# Editing a minibinder against a Clostridium hydrogenase small subunit

The target is the hydrogenase small subunit from Clostridium, possibly a single domain of it.

Target sequence: MHERGLIKRAIDEIHNGEAKKINFVWMEANGCTGNIISFLNADQPDVPYFLKEMVNLKFSPSLMQAEGEVAYEEFLEVLDTNFLLGVEGALTNMDEGFYNIFATYKGRRIPTVEAISLASKKAKAIIAIGTCASFGGISAARPNPTGCTSLGGFLGREVINIPGCPANPLWVMGTIASIILNKKVEVDEKGRPIMFFKETNHTNCPRRSYFDNKVFADKLGDKECMIKVGCKGPITKAYCPLGLWNSRINWPVEANTPCIGCASELFPDGTEPFVK

Starting binder sequence: MRLKARKAKAIELAKILLILLQQNGKLDAEKLEEAEEEAERKLRAEEESRYGDHDALRFRYDVSSEDYDITIYVFVDRDSGRVVGVKVHLKKR

Here is the predicted structure of the unmutated complex.
Amino acid sequence: MHERGLIKRAIDEIHNGEAKKINFVWMEANGCTGNIISFLNADQPDVPYFLKEMVNLKFSPSLMQAEGEVAYEEFLEVLDTNFLLGVEGALTNMDEGFYNIFATYKGRRIPTVEAISLASKKAKAIIAIGTCASFGGISAARPNPTGCTSLGGFLGREVINIPGCPANPLWVMGTIASIILNKKVEVDEKGRPIMFFKETNHTNCPRRSYFDNKVFADKLGDKECMIKVGCKGPITKAYCPLGLWNSRINWPVEANTPCIGCASELFPDGTEPFVK
Amino acid sequence: MRLKARKAKAIELAKILLILLQQNGKLDAEKLEEAEEEAERKLRAEEESRYGDHDALRFRYDVSSEDYDITIYVFVDRDSGRVVGVKVHLKKR
Repeated sequence: MHERGLIKRAIDEIHNGEAKKINFVWMEANGCTGNIISFLNADQPDVPYFLKEMVNLKFSPSLMQAEGEVAYEEFLEVLDTNFLLGVEGALTNMDEGFYNIFATYKGRRIPTVEAISLASKKAKAIIAIGTCASFGGISAARPNPTGCTSLGGFLGREVINIPGCPANPLWVMGTIASIILNKKVEVDEKGRPIMFFKETNHTNCPRRSYFDNKVFADKLGDKECMIKVGCKGPITKAYCPLGLWNSRINWPVEANTPCIGCASELFPDGTEPFVK
Repeated sequence: MRLKARKAKAIELAKILLILLQQNGKLDAEKLEEAEEEAERKLRAEEESRYGDHDALRFRYDVSSEDYDITIYVFVDRDSGRVVGVKVHLKKR
């Protein structure tokens, strides 16, 4: 079943009473807020429709800066419901966890990693959103002075990993739809949903014939295979050539730029223009 | 990009944030449509603002519910016209 058909099926079953709308707790650890902003900017699938029909999105610190003990008590109440835990950003115990503070409750500052750990014990499923949460990513880039790790590494357990920097909203929504339908999310050895992370970007690249015939781009903007200008499609399992970005218009290679490998376990490897 | 196009983008995001507020019990369901319409009329650009490394135009909309004073901010990059940030401040009365 294609991801859009899966989303539509989940919504239909909620309308028919065969499935239930689910609480989705989105927490932000250490990193930029690029995944939640990318998610909210998605217009295919339609985010307003997704929020109205499929999930109740809870507790995104970049979105809802609630005050005081009421905010933390509301968080605890959500943990007693049927909910999914989504975490973006990498995790650290630096400074006993106070490096990132989630809330203040009864005079105590609650580290974000404590709140995530608590939620992880009660969640129906745990989803690492983005490469930082999935594999460490930019937040754990060498020399890693904050000691950041992946969500699964921090928790010491298997989680669903949806890498990307940012992750494509389609991959997040499709995975949630599977869970709502009580379908097993089949994952690979790295915890990535096979539905989106089965093959490399190179395998499904529309420029693959150029690669096979050794016709390579010499510079950015050329239309040939980008392997000689730094494309990391061969090492990057993702859905970019098939699901696309920008309202299903393109992805980096079809925009005449190389894939930078942002969904790869190896990202960043130090060859990216923004990594020094 | 023209101010009108950037405002339209900010309104789209403000409506999404209003849906989230209603879903989180901060805004009554009965008032959501009215708030969305009011945001279209009253969401206003403020003078220049920085959001991270972006030169952004900050749009603001204020709404009150029974229990909360709510401020919505949407940051739109001045050059690209894309949303680069959002904030919702909730103050319980």

All structures here are computed, and each outcome comes from comparing predicted interfaces rather than from measurement.

## 1. p.Glu12Tyr

The first variant carries p.Glu12Tyr in the binder's first helix, and it is predicted to bind about as well as the starting design. Glu12 has no stable contact with the target, whereas the tyrosine hydrogen-bonds to the backbone of target Ala42 and rests against target Pro48. Elsewhere, binder Leu13 and Ile19 pick up target Leu40 and Leu51 respectively, while binder Leu90 loses target Ala66. New contacts need not add up to a gain, and the starting design remains the incumbent.

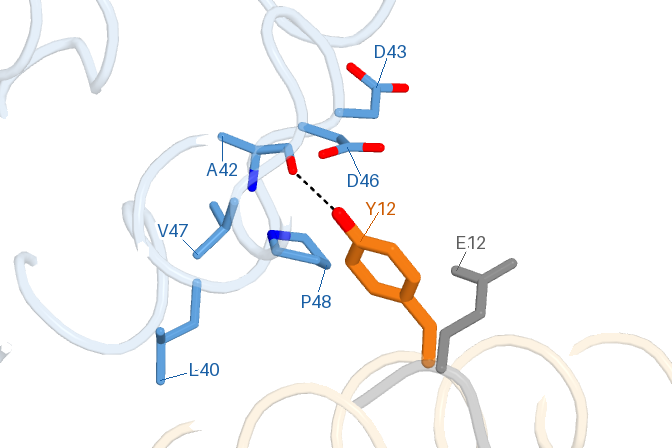
The p.Glu12Tyr edit, with the old side chain in gray, the new one in orange, and target Leu40, Ala42, Asp43, Asp46, Val47 and Pro48 in blue. Only one of the repeated predictions is pictured each time, with dashes for its possible hydrogen bonds; the text counts only contacts that most of the models share.

## 2. p.Glu12Tyr and p.Val83Phe

Pairing p.Glu12Tyr with the loop edit p.Val83Phe gives a better predicted binder. Tyr12 now lies against target Asp46 and Pro48 and hydrogen-bonds to the backbone of target Val47. Binder Val83 only grazes target Ile37 and Asn41, but the larger phenylalanine settles against Ile37, a suitably nonpolar partner.

Comparison with the first variant suggests that Phe83 makes the difference, though it may need Tyr12 to do so. Both edits enter the incumbent.

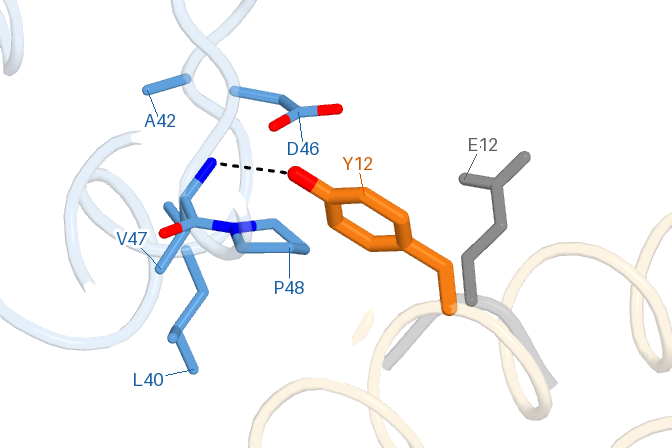
The p.Glu12Tyr edit with target Leu40, Ala42, Asp46, Val47 and Pro48.

## 3. p.Asn24Tyr

With p.Asn24Tyr, late in the first helix, the design becomes a poorer predicted binder. Asn24 hydrogen-bonds to the backbone of target Leu57. The tyrosine instead bonds to the backbone of target Phe59 and leans on target Lys58 and Met64. The short amide probably fits this stretch of backbone in a way that the ring's added contacts cannot replace. Asn24 stays.

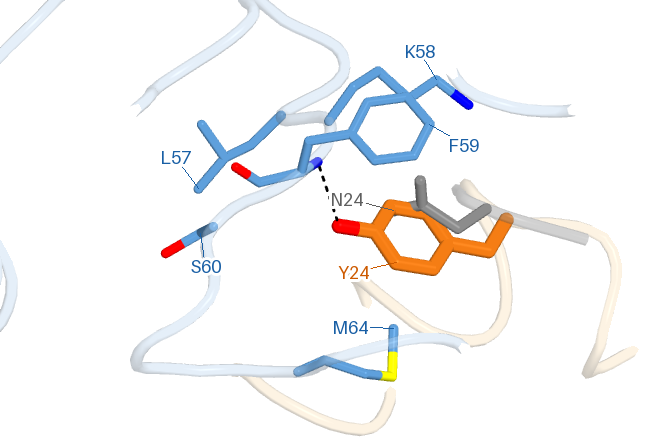
The p.Asn24Tyr edit with target Leu57, Lys58, Phe59, Ser60 and Met64.

## 4. p.Tyr12Asn

The p.Tyr12Asn variant is a poorer predicted binder than the incumbent. Tyrosine's contacts with target Asp46 and Pro48 disappear, along with its hydrogen bond to the target's Val47 backbone, and nothing lasting replaces them. Asparagine can form hydrogen bonds, but it is presumably too short to reach here. The incumbent keeps Tyr12.

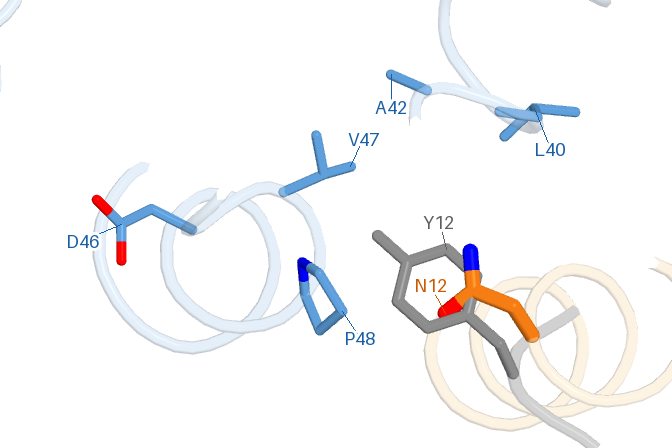
The p.Tyr12Asn edit with target Leu40, Ala42, Asp46, Val47 and Pro48.

## 5. p.Lys9Tyr

Introducing p.Lys9Tyr, about one helical turn from binder Tyr12, yields a better predicted binder. Lys9 has no settled partner on the target, while Tyr9 hydrogen-bonds to target Asn41. A rigid ring may hold its polar tip in place more readily than a flexible lysine chain can. This variant becomes the incumbent.

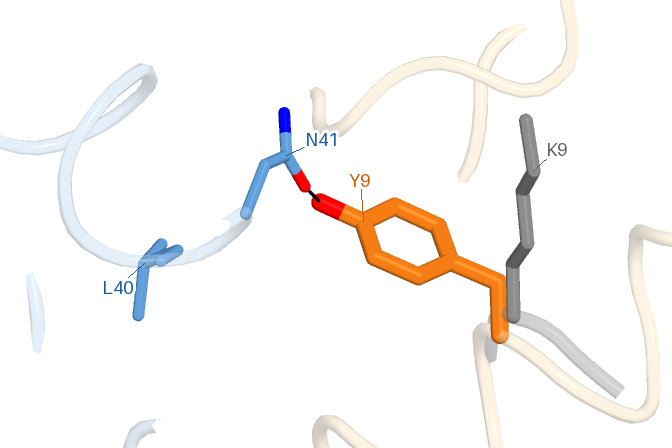
The p.Lys9Tyr edit with target Leu40 and Asn41.

## 6. p.Tyr12Glu

Restoring the original residue through p.Tyr12Glu makes a much poorer predicted binder. In the incumbent, Tyr12 hydrogen-bonds to the backbones of target Leu40 and Val47 and lies against target Asp46 and Pro48. Glutamate holds none of these contacts, and its negative charge may be unwelcome near Asp46. Binder Tyr9 also loses its bond to target Asn41, although binder Leu17 gains contact with target Leu63.

Tyr12 is retained. The same choice of residues makes little difference in the first variant, so a side chain's value appears to depend on the rest of the design.

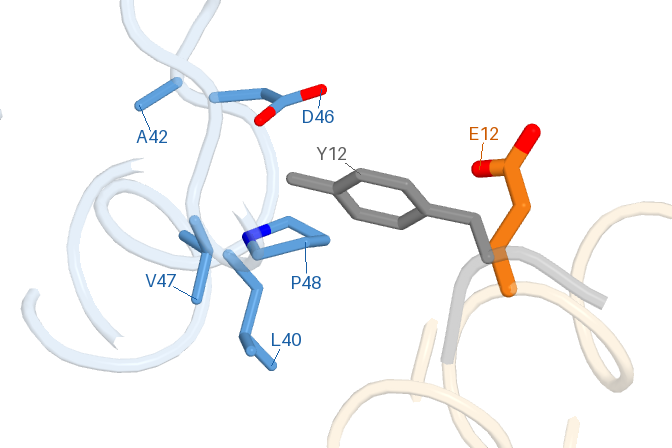
The p.Tyr12Glu edit with target Leu40, Ala42, Asp46, Val47 and Pro48.

## 7. p.Tyr9Gln

The edit p.Tyr9Gln produces a far poorer predicted binder. Where tyrosine hydrogen-bonds to target Asn41, glutamine only brushes it. Neither lysine nor glutamine makes that bond, which suggests that a polar group needs the ring's reach and rigidity at this position. Tyr9 remains.

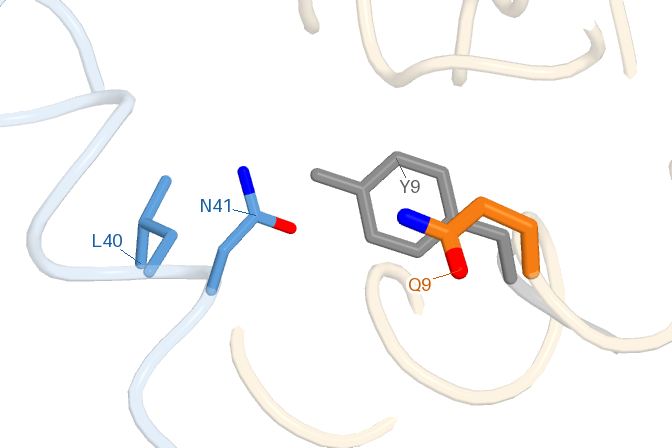
The p.Tyr9Gln edit with target Leu40 and Asn41.

## 8. p.Val86His

In the binder's fourth strand, p.Val86His results in a poorer predicted binder. Both side chains touch target Leu63, but with histidine present, binder Phe83 loses contact with target Ile37. The bulkier, more polar ring may suit the leucine less well and disturb the nearby binder loop. The incumbent keeps Val86.

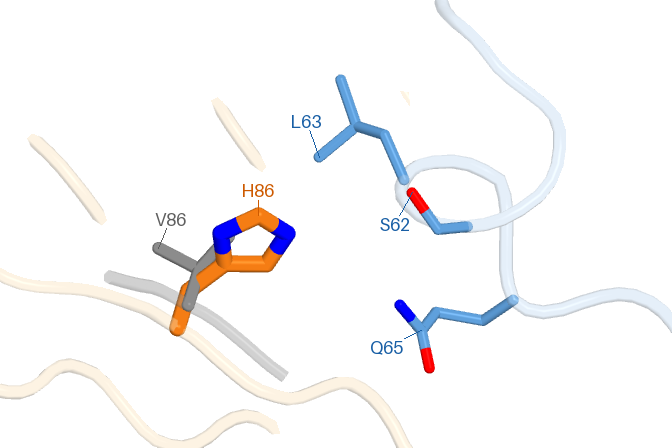
The p.Val86His edit with target Ser62, Leu63 and Gln65.

## 9. p.Tyr12Phe and p.Leu32Arg

This variant combines p.Tyr12Phe with p.Leu32Arg in the second helix, and it is a poorer predicted binder. Phenylalanine still meets target Pro48 but loses target Asp46, and without a hydroxyl it gives up the hydrogen bonds to the backbones of target Leu40 and Val47. Binder Leu32 only skims target Lys52, whereas arginine brings a second positive charge close to that lysine.

Lost hydrogen bonds, charge repulsion or both could be responsible, and this variant cannot separate them. Neither edit is kept.

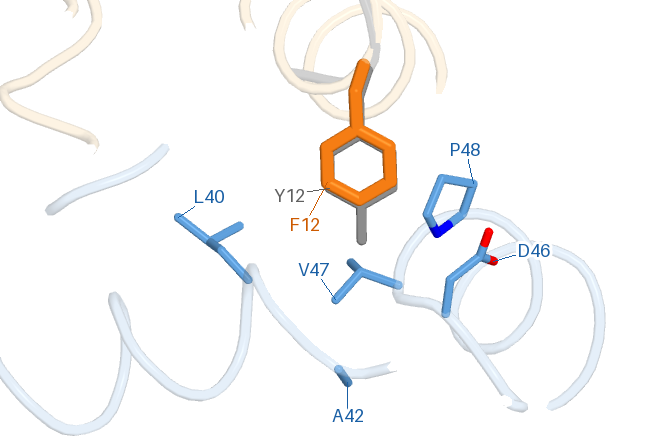
The p.Tyr12Phe edit with target Leu40, Ala42, Asp46, Val47 and Pro48.

## 10. p.Leu20Ile

Back in the first helix, p.Leu20Ile gives a better predicted binder. Leucine and isoleucine both nestle against the target's hydrophobic Leu51, Leu57, Leu63 and Met64, so the contacts do not explain the gain. Branching closer to the backbone may simply fit this patch more snugly. Ile20 joins the incumbent.

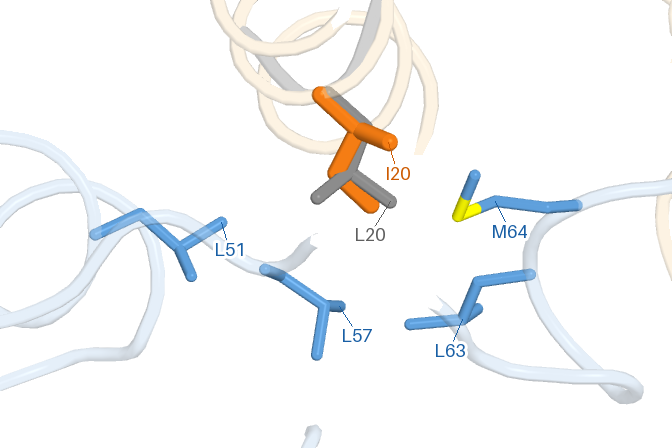
The p.Leu20Ile edit with target Leu51, Leu57, Leu63 and Met64.

## 11. p.Leu21Ala

Trimming the next residue with p.Leu21Ala leaves predicted binding essentially unchanged. Neither side chain makes a lasting contact with the target. Consecutive residues in a helix point in different directions, which probably explains why position 21 is tolerant right beside an interface residue. The incumbent stands.

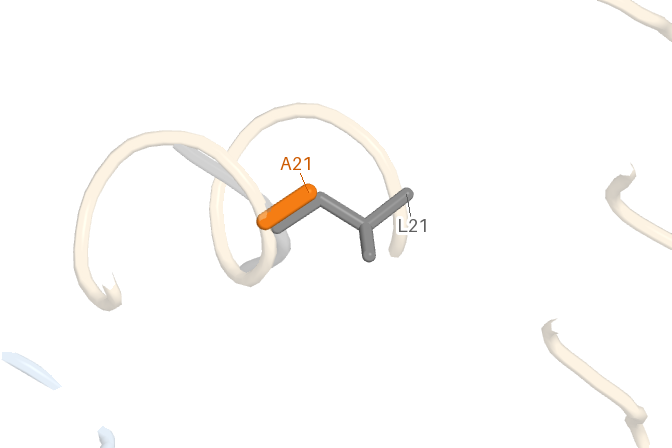
The p.Leu21Ala edit, with no target residue near enough to draw.

## 12. p.Glu47Ala

With p.Glu47Ala in the binder's first strand, the variant is neither a better nor a poorer predicted binder. Glutamate has no regular target partner here, and neither does alanine, so removing the charge seems to cost the interface nothing. The edit is not carried forward.

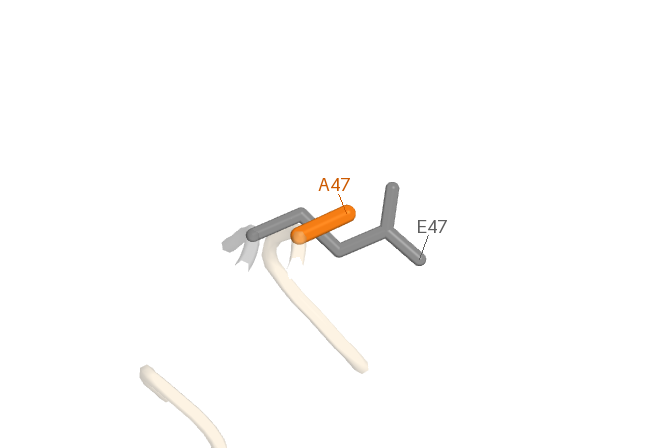
The p.Glu47Ala edit, with no target residue close enough to show.

## 13. p.Ile19Leu

The first-helix edit p.Ile19Leu makes the design a much poorer predicted binder. Both isomers touch target Pro48, Leu51 and Lys52, and the losses appear elsewhere. Binder Tyr12 parts from target Asp46, binder Glu36 loses its salt bridge to target Lys52, and binder Phe83 loses target Leu63.

The altered branching may shift how the whole binder sits, so even a conservative edit deserves a look beyond its immediate neighbors. Ile19 stays.

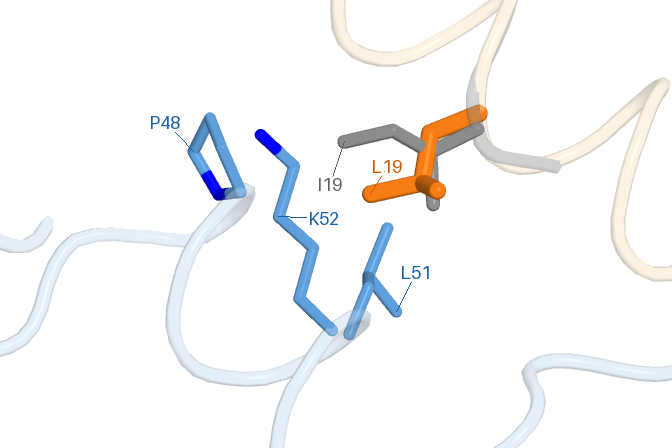
The p.Ile19Leu edit with target Pro48, Leu51 and Lys52.

## 14. p.Ser64Glu

Placing p.Ser64Glu in the binder's second strand gives a comparable predicted binder. Neither serine nor glutamate engages the target consistently. The backbone hydrogen bond between binder Val86 and target Gln65 disappears without evident cost, and the incumbent is unchanged.

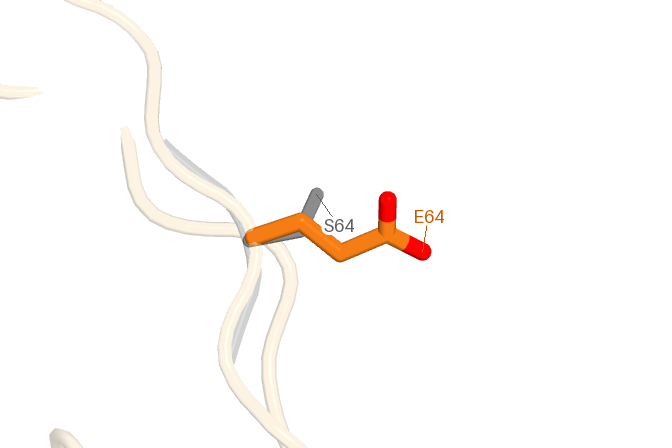
The p.Ser64Glu edit, with no target residue within drawing range.

## 15. p.Ile16Thr

The variant carrying p.Ile16Thr in the first helix is a poorer predicted binder. Ile16 sits against target Val47 and Pro48, while threonine makes only glancing contact with these and with target Leu40 and Leu51. Binder Phe83 also loses target Leu63, and binder Val86 loses its backbone bond to target Gln65. Threonine is branched like isoleucine, but is probably too small and polar for this greasy surface. Ile16 is retained.

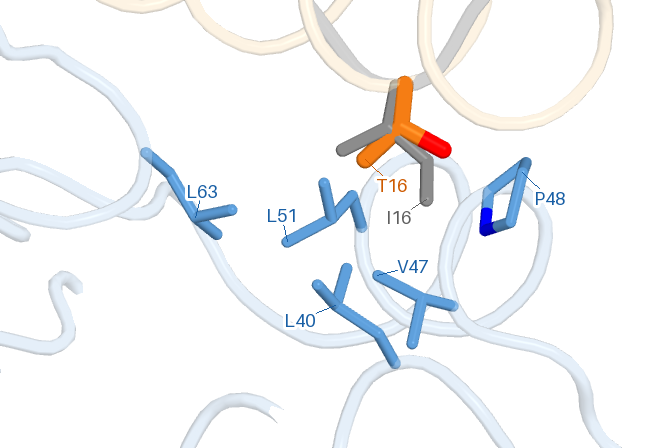
The p.Ile16Thr edit with target Leu40, Val47, Pro48, Leu51 and Leu63.

## The resulting design and what the target wants

The best design overall carries p.Lys9Tyr, p.Glu12Tyr, p.Leu20Ile and p.Val83Phe. It is a far better predicted binder than the start, and its interface is modelled with confidence.

Final binder sequence: MRLKARKAYAIYLAKILLIILQQNGKLDAEKLEEAEEEAERKLRAEEESRYGDHDALRFRYDVSSEDYDITIYVFVDRDSGRFVGVKVHLKKR

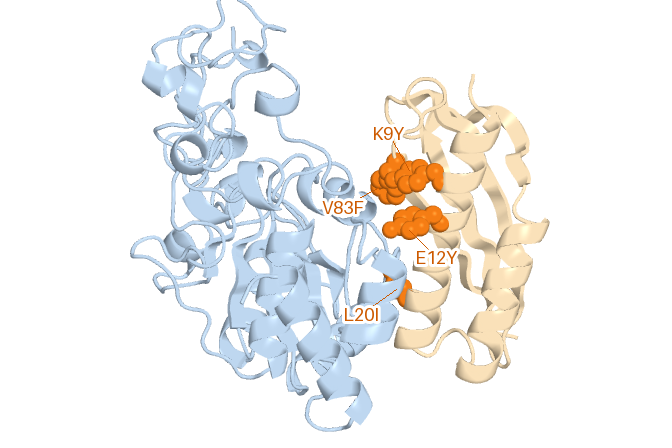
The whole final complex, with the target in pale blue, the binder in pale orange, and side chains that differ from the start as orange spheres.

The predictions favor a binder whose first helix carries most of the interface. At one end of its contact face, they favor tyrosines at positions 9 and 12, which reach target Asn41 and the backbone of target Leu40 and Val47. In the middle, they favor isoleucines at 16, 19 and 20, covering the target's nonpolar Val47, Pro48, Leu51, Leu57, Leu63 and Met64. At the other end, binder Asn24 is preferred over tyrosine and bonds to the target backbone, as does the unedited Gln23.

Beyond that helix, the predictions favor nonpolar support, with binder Phe83 against target Ile37, Leu40 and Leu63, and binder Val86 against Leu63. Binder Lys26 and Glu36 form modelled salt bridges with target Glu74 and Lys52 respectively, though no variant tests them directly. Binder positions 21, 47 and 64 tolerate the edits tried but gain nothing from them.

The predictions argue against trading the binder's Tyr9 or Tyr12 for flexible or shorter polar residues, placing threonine at 16 or histidine at 86, and perhaps adding positive charge near target Lys52. They also argue against treating leucine and isoleucine as interchangeable, since at both 19 and 20 the two touch the same target residues yet differ in predicted binding.